# Substitutions in a nanobody designed against a KTSC domain-containing protein

The target is a KTSC domain-containing protein from Pseudomonadota.

Target sequence: MTVNIAMEAVNSSQIHSIGHDAATNTLAIRFKQRGEPAALYHYQNVTADDFAAFKGAESIGSHFGRCFKADTERFPFQRINEEKTEE

Starting nanobody (numbered sequentially, like the target, not by an antibody scheme): QVQLVETGGGLVQPGGSLKLSCAASGSISSNYDVGWYRQAPGKQRELVATMAFFGSTLSEDSVKGRFTISRDNAKNTVYLQMNSLKPEDTAVYYCNAESIRRTGREYWGQGTQVTVSS

All structures and binding effects here are model predictions, and experiments could tell a different story.

## Trial 1: R101Q

The parent, meaning the best design so far, is at this point the starting nanobody. Its Arg101, in the CDR3 loop, only grazes target Gln33 and Arg79. Substituting glutamine leaves predicted affinity about the same, and the parent is kept. Gln101 still brushes target Gln33, which suggests that the arginine's charge contributes little here.

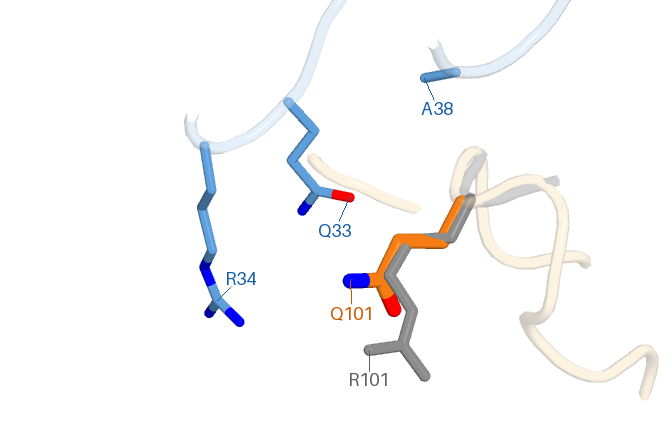
R101Q near target Gln33, Arg34 and Ala38, with the old side chain in gray, the new one in orange and target residues in blue. Only one of the repeated predictions is pictured each time, with dashes for its possible hydrogen bonds; the text goes by what most predictions agree on, which may be fewer bonds.

## Trial 2: D33E, L58Y, R102L

Binder Asp33, in CDR1, hydrogen-bonds to target Tyr41 and forms a salt bridge with target Arg79. Leu58, in CDR2, rests on target Phe77, while Arg102, in CDR3, lies against target Pro37 and Ala38, near the like charge of Arg30. Changing them to glutamate, tyrosine and leucine gives a predicted loss, so none is kept.

Glu33 retains both polar interactions and presses against their partners, while Tyr58 and Leu102 keep the old nonpolar contacts. These contacts do not explain the loss.

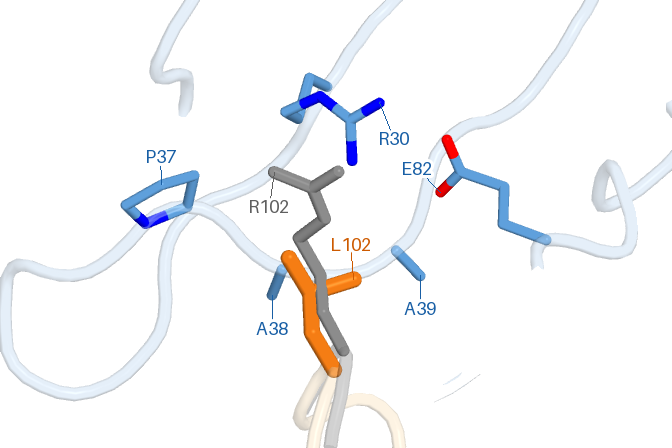
R102L with target Arg30, Pro37, Ala38 and Glu82.

## Trial 3: N31H, A52Y, T57L

Asn31 of CDR1 hydrogen-bonds to target Gln33. In CDR2, Ala52 sits against target Tyr41 and Phe77, and Thr57 skims target Thr72 and Phe77. With histidine, tyrosine and leucine in their places, the variant scores far below the parent and is dropped.

No reliable bound structure emerges. A tyrosine may be too large for the space around alanine's methyl group, but the three substitutions cannot be separated.

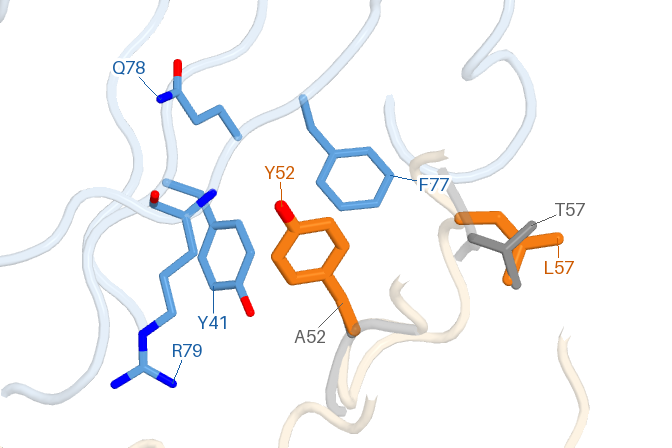
A52Y and T57L, laid onto the parent's pose, with target Tyr41, Phe77, Gln78 and Arg79.

## Trial 4: A52I

Binder Ala52, next to the rings of target Tyr41 and Phe77, becomes isoleucine. Predicted affinity decreases, and alanine stays. Ile52 touches both rings, but nearby binder Phe54 loses its contact with target Tyr41. The branched side chain probably makes room for itself at its neighbor's expense.

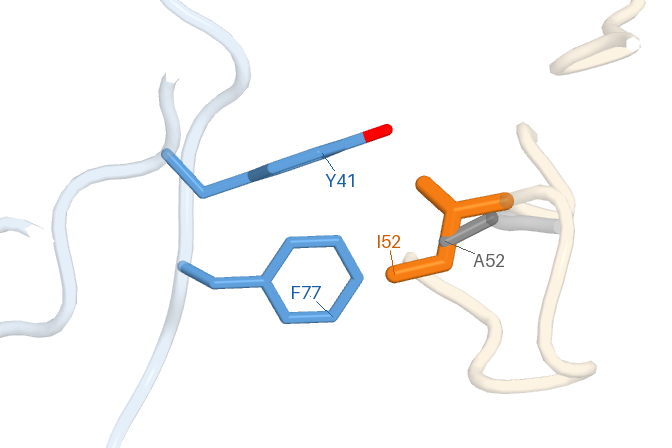
A52I beside target Tyr41 and Phe77.

## Trial 5: L58A

Leu58 of CDR2, which leans on target Phe77, is shortened to alanine. The result is a predicted gain, and this variant becomes the parent. Ala58 still reaches target Phe77. A methyl group may be enough to meet the ring, and easier to accommodate than leucine, although the contacts alone do not show why it does better.

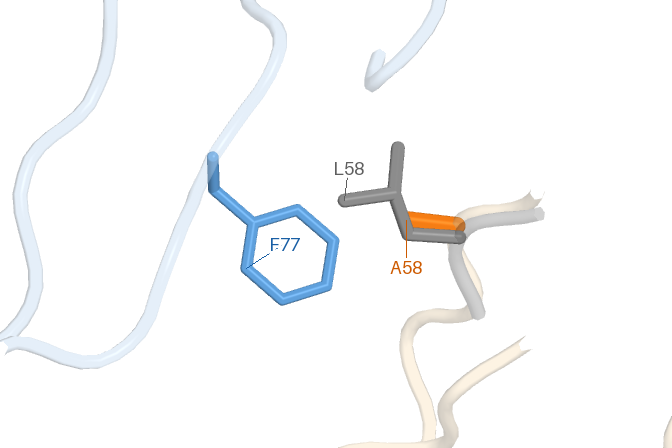
L58A next to target Phe77.

## Trial 6: F54Y, R101W, G104L

Phe54 of CDR2 nestles among target Phe31, Tyr41, Phe64 and Lys69, with a backbone hydrogen bond to that lysine. In CDR3, Arg101 has only glancing contact with target Gln33 and Arg79, and Gly104 has no lasting partner. Substituting tyrosine, tryptophan and leucine is computed to be unfavorable, so the parent stands.

Tyr54 keeps the old contacts and adds a hydrogen bond to target Tyr43. Trp101 lies against target Gln33 and Arg34, and Leu104 makes no stable contact. The added contacts do not account for the loss. Bulkier residues might strain CDR3, particularly where a flexible glycine is replaced.

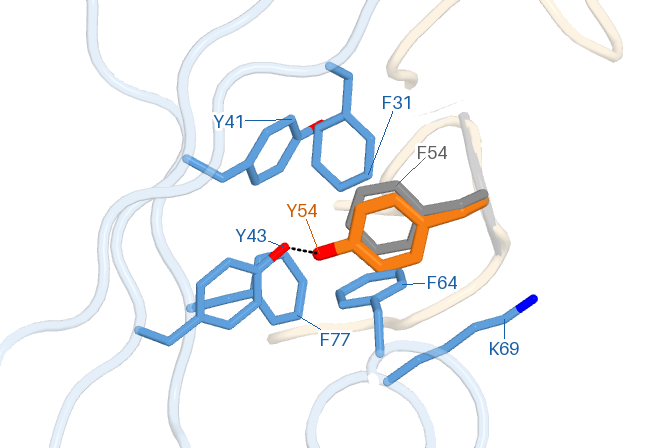
F54Y among target Phe31, Tyr41, Tyr43, Phe64 and Lys69.

## Trial 7: D33K, A52F, R102W

Lysine replaces binder Asp33, the partner of target Tyr41 and Arg79. Phenylalanine replaces Ala52, beside target Tyr41 and Phe77, and tryptophan replaces Arg102, beside target Pro37 and Ala38. Predicted affinity decreases sharply, and the set is discarded.

The variant cannot be placed on the target with confidence. Lys33 would bring a positive charge toward target Arg79, and Phe52 would add bulk where isoleucine is already unfavorable. Either could contribute, as could the tryptophan.

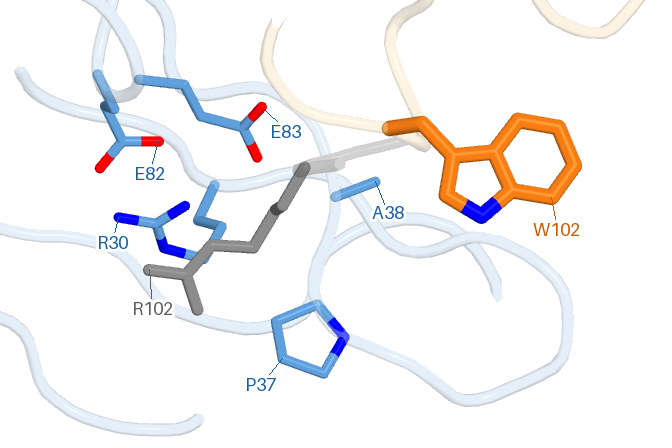
R102W, laid onto the parent's pose, with target Arg30, Pro37, Ala38 and Glu82.

## Trial 8: D33E

Binder Asp33, which bonds to target Tyr41 and Arg79, is lengthened by one methylene to glutamate. This brings a large predicted loss, and aspartate is retained.

Glu33 keeps the hydrogen bond to target Tyr41 and touches target Arg79, but the salt bridge is gone. A new one between binder Glu98 and target Lys84 does not compensate. Since the charge is unchanged, the position of the carboxylate seems to matter.

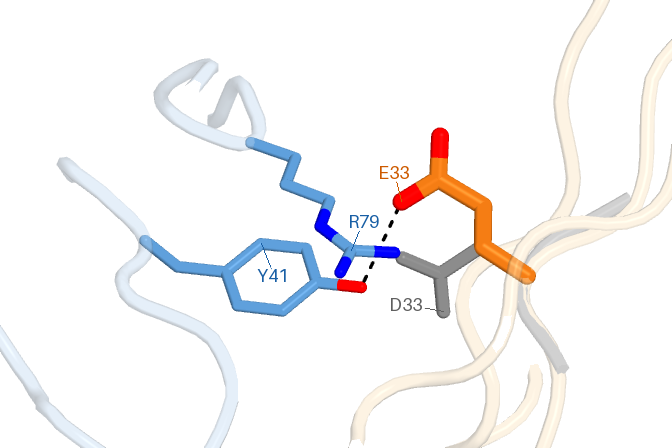
D33E with target Tyr41 and Arg79.

## Trial 9: D33N

Asparagine takes the place of binder Asp33, offering target Tyr41 and Arg79 a neutral side chain of nearly the same shape. The variant scores far below the parent and is set aside. Its bound pose is too uncertain to read contacts from. Taken with the glutamate result, this suggests that the site needs both negative charge and short reach.

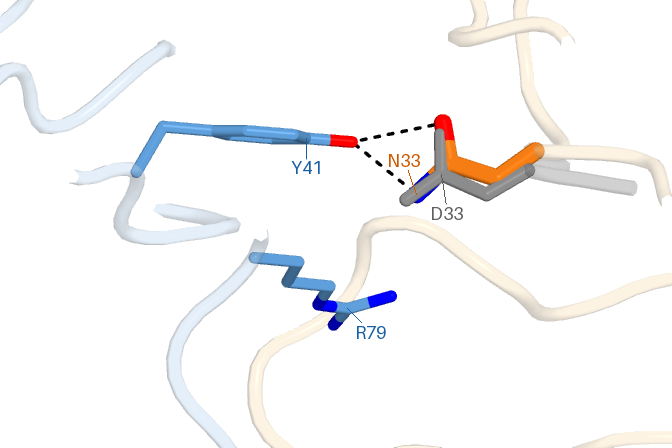
D33N with target Tyr41 and Arg79.

## Trial 10: F54Y, S99T, T103Y

Binder Phe54, surrounded by target Phe31, Tyr41, Phe64 and Lys69, becomes tyrosine. In CDR3, Ser99, which has a backbone hydrogen bond to target Arg79, becomes threonine, and Thr103, just within reach of target Glu83, becomes tyrosine. Predicted affinity increases, and all three pass into the new parent.

Tyr54 adds a hydrogen bond to target Tyr43, Thr99 preserves the backbone bond, and Tyr103 lies along target Glu82, Glu83 and Lys84. Other CDR3 contacts shift too. Binder Arg101 gains a backbone hydrogen bond to target Arg79. Binder Arg102 leaves target Pro37, settles against target Arg30 and forms a salt bridge with target Glu82, while binder Ile100 loses its packing against target Ala39.

The wider CDR3 contact and the new Tyr54 bond are both plausible sources of the gain, but no substitution can be credited alone.

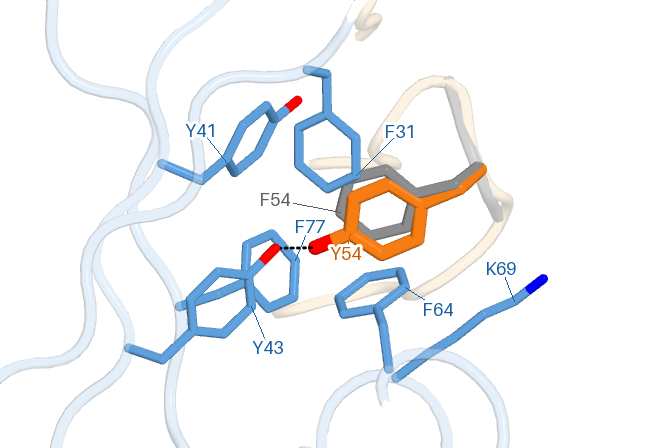
F54Y with target Phe31, Tyr41, Tyr43, Phe64 and Lys69.

## Trial 11: D33E, T99I, R102F

Binder Asp33 bonds to target Tyr41 and Arg79, and binder Thr99 has a backbone bond to the same arginine. Binder Arg102 touches target Arg30 and Ala38 and pairs with target Glu82. Changing them to glutamate, isoleucine and phenylalanine is computed to be strongly unfavorable, leaving the parent in place.

There is no dependable model of this complex. D33E alone causes a large predicted loss in trial 8 and may suffice here. Phenylalanine also cannot form the salt bridge to target Glu82.

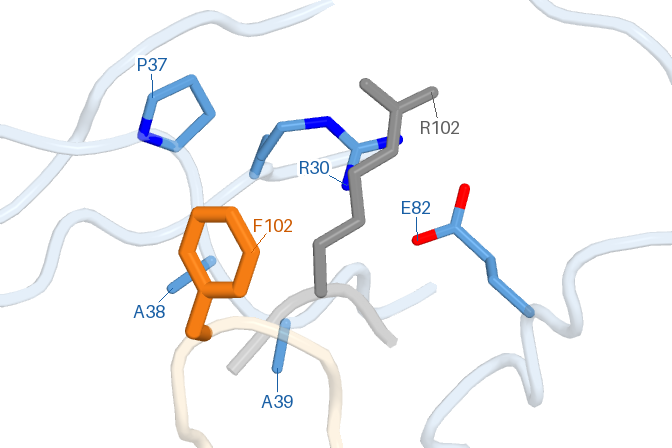
R102F, laid onto the parent's pose, with target Arg30, Pro37, Ala38 and Glu82.

## Trial 12: I100Q

Ile100 of CDR3 rests against target Gln33 and shares a backbone-to-backbone hydrogen bond with target Ala39. With glutamine here, predicted affinity decreases steeply, so isoleucine stays.

Gln100 makes both of the same contacts, which leaves the loss unexplained. One possibility is that a nonpolar, beta-branched residue holds the backbone in shape for this pairing better than flexible, polar glutamine does.

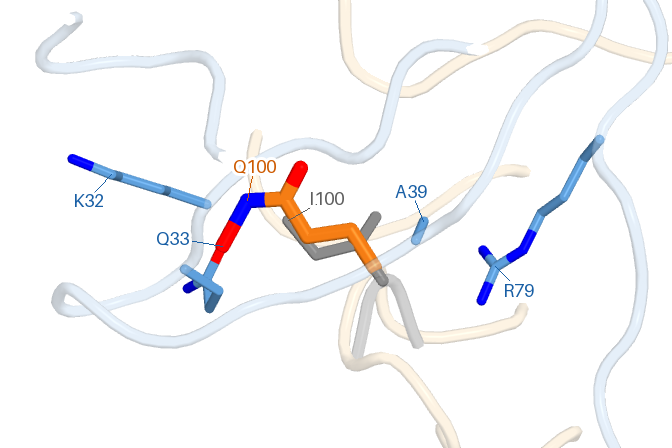
I100Q near target Lys32, Gln33, Ala39 and Arg79.

## Trial 13: F53Y

Phe53 of CDR2, which touches target Phe31 and Tyr41 in the current parent, becomes tyrosine. The variant scores below the parent and is not kept. Tyr53 stays against target Phe31 but no longer meets Tyr41. Its hydroxyl finds no hydrogen-bond partner on the target and may displace the ring.

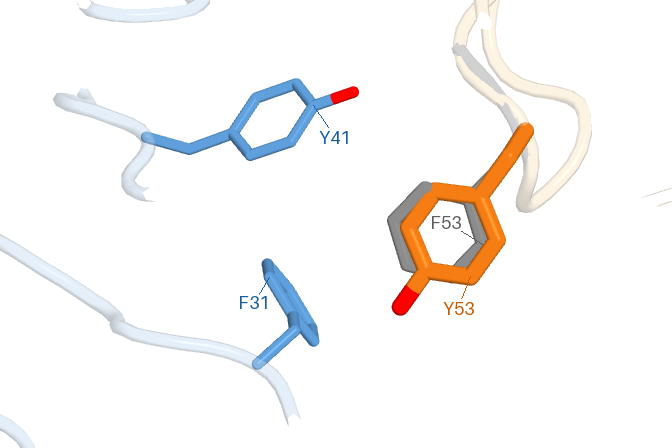
F53Y beside target Phe31 and Tyr41.

## Trial 14: D33Y

Tyrosine replaces binder Asp33, which holds target Tyr41 by a hydrogen bond and Arg79 by a salt bridge. A large predicted loss follows, and the parent is unchanged.

Tyr33 lies against both target residues but makes neither polar interaction, and binder Asn31 loses its hydrogen bond to target Gln33. Surface contact from a ring appears to be a poor substitute for a well-placed carboxylate.

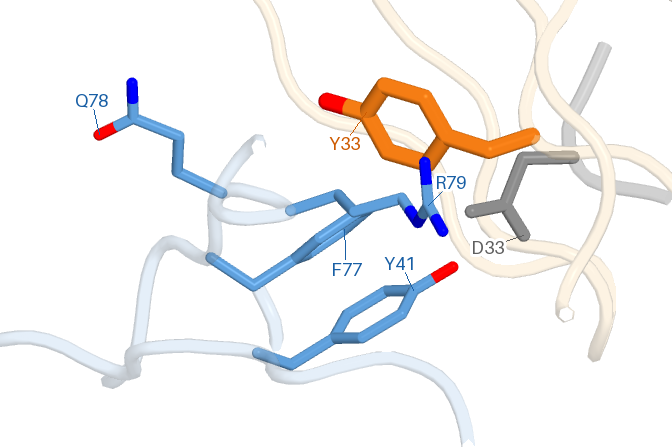
D33Y with target Tyr41, Phe77, Gln78 and Arg79.

## Trial 15: T57R

Thr57 of CDR2, in faint contact with target Thr72 and Phe77, becomes arginine. The variant scores about level with the parent, which is retained. Arg57 is just as loosely engaged with those residues. The side chain probably sits at the edge of the interface, where extra length and charge make little difference.

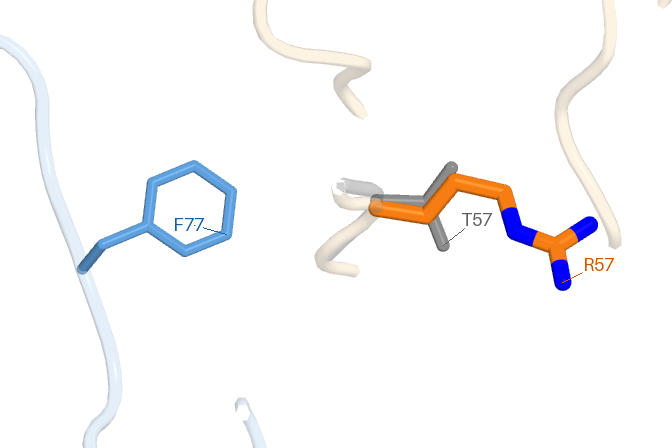
T57R near target Phe77.

## Trial 16: R101T

Binder Arg101, which now has a backbone hydrogen bond to target Arg79, becomes threonine. The substitution is computed to be favorable and joins the parent.

Thr101 keeps that bond, so no new contact explains the gain. Removing the charge is unlikely to be the whole reason, since glutamine makes no clear difference in the starting design. A short, beta-branched side chain may steady the loop as it sits after trial 10.

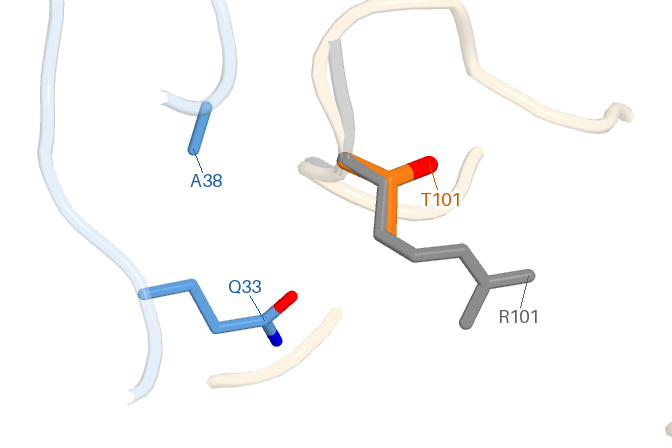
R101T near target Gln33 and Ala38.

## Trial 17: Y54E

Binder Tyr54 sits among target Phe31, Tyr41, Phe64 and Lys69 and hydrogen-bonds to target Tyr43. Glutamate in its place scores far below the parent and is rejected.

Glu54 keeps its contacts with target Phe64 and Lys69 but loses Phe31, Tyr41 and Tyr43. Binder Ser56 also loses its hydrogen bond to the backbone of target Lys69. A carboxylate is probably costly to strip of water in this aromatic pocket, and it forms no salt bridge with the lysine in return.

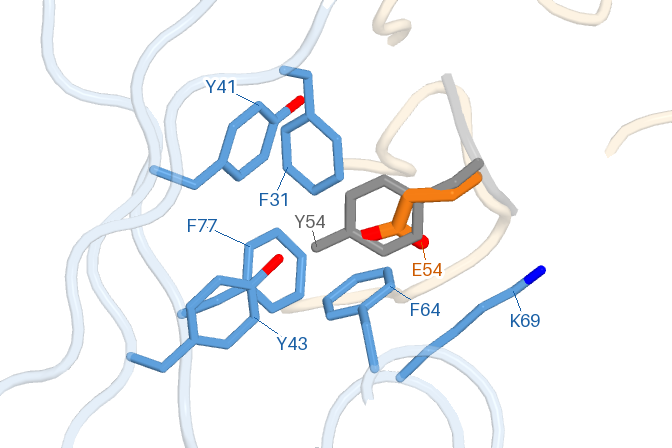
Y54E among target Phe31, Tyr41, Tyr43, Phe64 and Lys69.

## Trial 18: D33E

Binder Asp33, still bonded to target Tyr41 and Arg79, is changed to glutamate in the current parent. Predicted affinity decreases greatly, and aspartate remains. The variant yields no trustworthy pose. The preference for the shorter acid seems to persist despite the changes in CDR2 and CDR3.

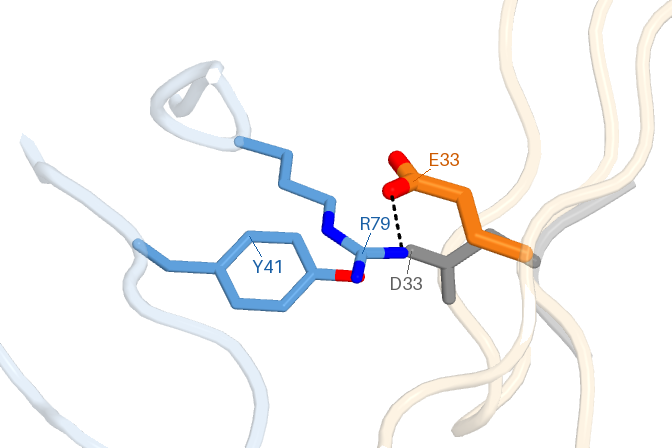
D33E beside target Tyr41 and Arg79.

## Trial 19: Y54M

Methionine replaces binder Tyr54, which contacts target Phe31, Tyr41, Phe64 and Lys69 and bonds to target Tyr43. The outcome is a predicted loss, so tyrosine is kept.

Met54 preserves the pocket contacts and the backbone bond to target Lys69, but not the hydrogen bond to target Tyr43. The loss is milder than with glutamate, which suggests that nonpolar bulk meets part of the pocket's needs and that a rigid ring with a hydroxyl meets more.

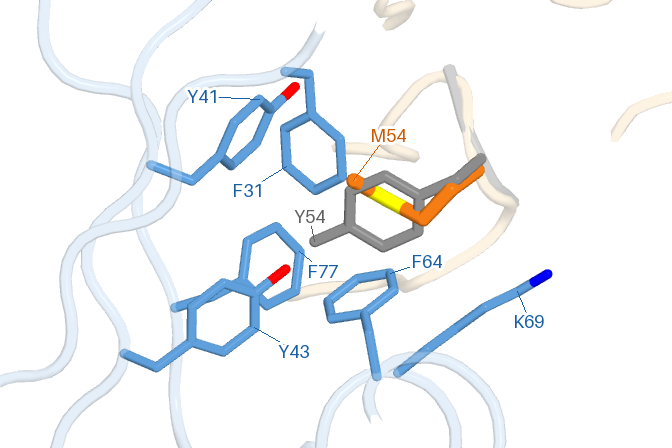
Y54M among target Phe31, Tyr41, Tyr43, Phe64 and Lys69.

## Final design: F54Y, L58A, S99T, R101T, T103Y

The best design carries the substitutions from trials 5, 10 and 16. It scores far above the starting nanobody, and its interface is predicted with confidence.

Final sequence: QVQLVETGGGLVQPGGSLKLSCAASGSISSNYDVGWYRQAPGKQRELVATMAFYGSTASEDSVKGRFTISRDNAKNTVYLQMNSLKPEDTAVYYCNAETITRYGREYWGQGTQVTVSS

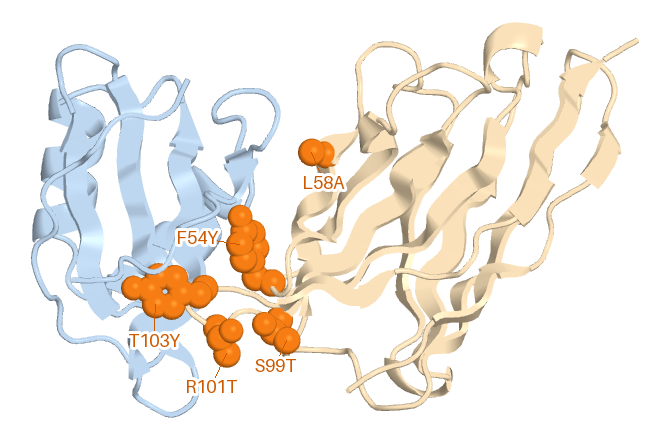
The whole final complex, with the target in pale blue, the binder in pale orange and the side chains that differ from the start as orange spheres.

## What this target wants from a binder

The predictions most clearly favor aspartate at binder position 33, where it links target Tyr41 and Arg79. Glutamate, asparagine and tyrosine each bring a large predicted loss on their own.

Against the target's aromatic surface, they favor a CDR2 that combines rings with small residues. Binder Tyr54 fills the pocket of target Phe31, Tyr41, Phe64 and Lys69 and bonds to Tyr43, although its advantage over phenylalanine is never isolated. Phenylalanine is preferred to tyrosine at binder position 53, and alanine suits positions 52 and 58, beside target Phe77.

In CDR3, the predictions favor isoleucine at 100 and threonine at 101, both held to the target by backbone hydrogen bonds. Binder Thr99 and Tyr103 are supported only as part of a group, in which Tyr103 covers target Glu82 to Lys84 and binder Arg102 pairs with target Glu82. Binder Asn31, Ser56 and Glu98 supply further polar contacts, but none is tested alone. Position 57 tolerates arginine without benefit.

The changes to avoid, by these predictions, are altering length or charge at binder position 33, adding bulk at 52, placing an acid or giving up the ring at 54, and trading Ile100 for a flexible polar residue such as glutamine.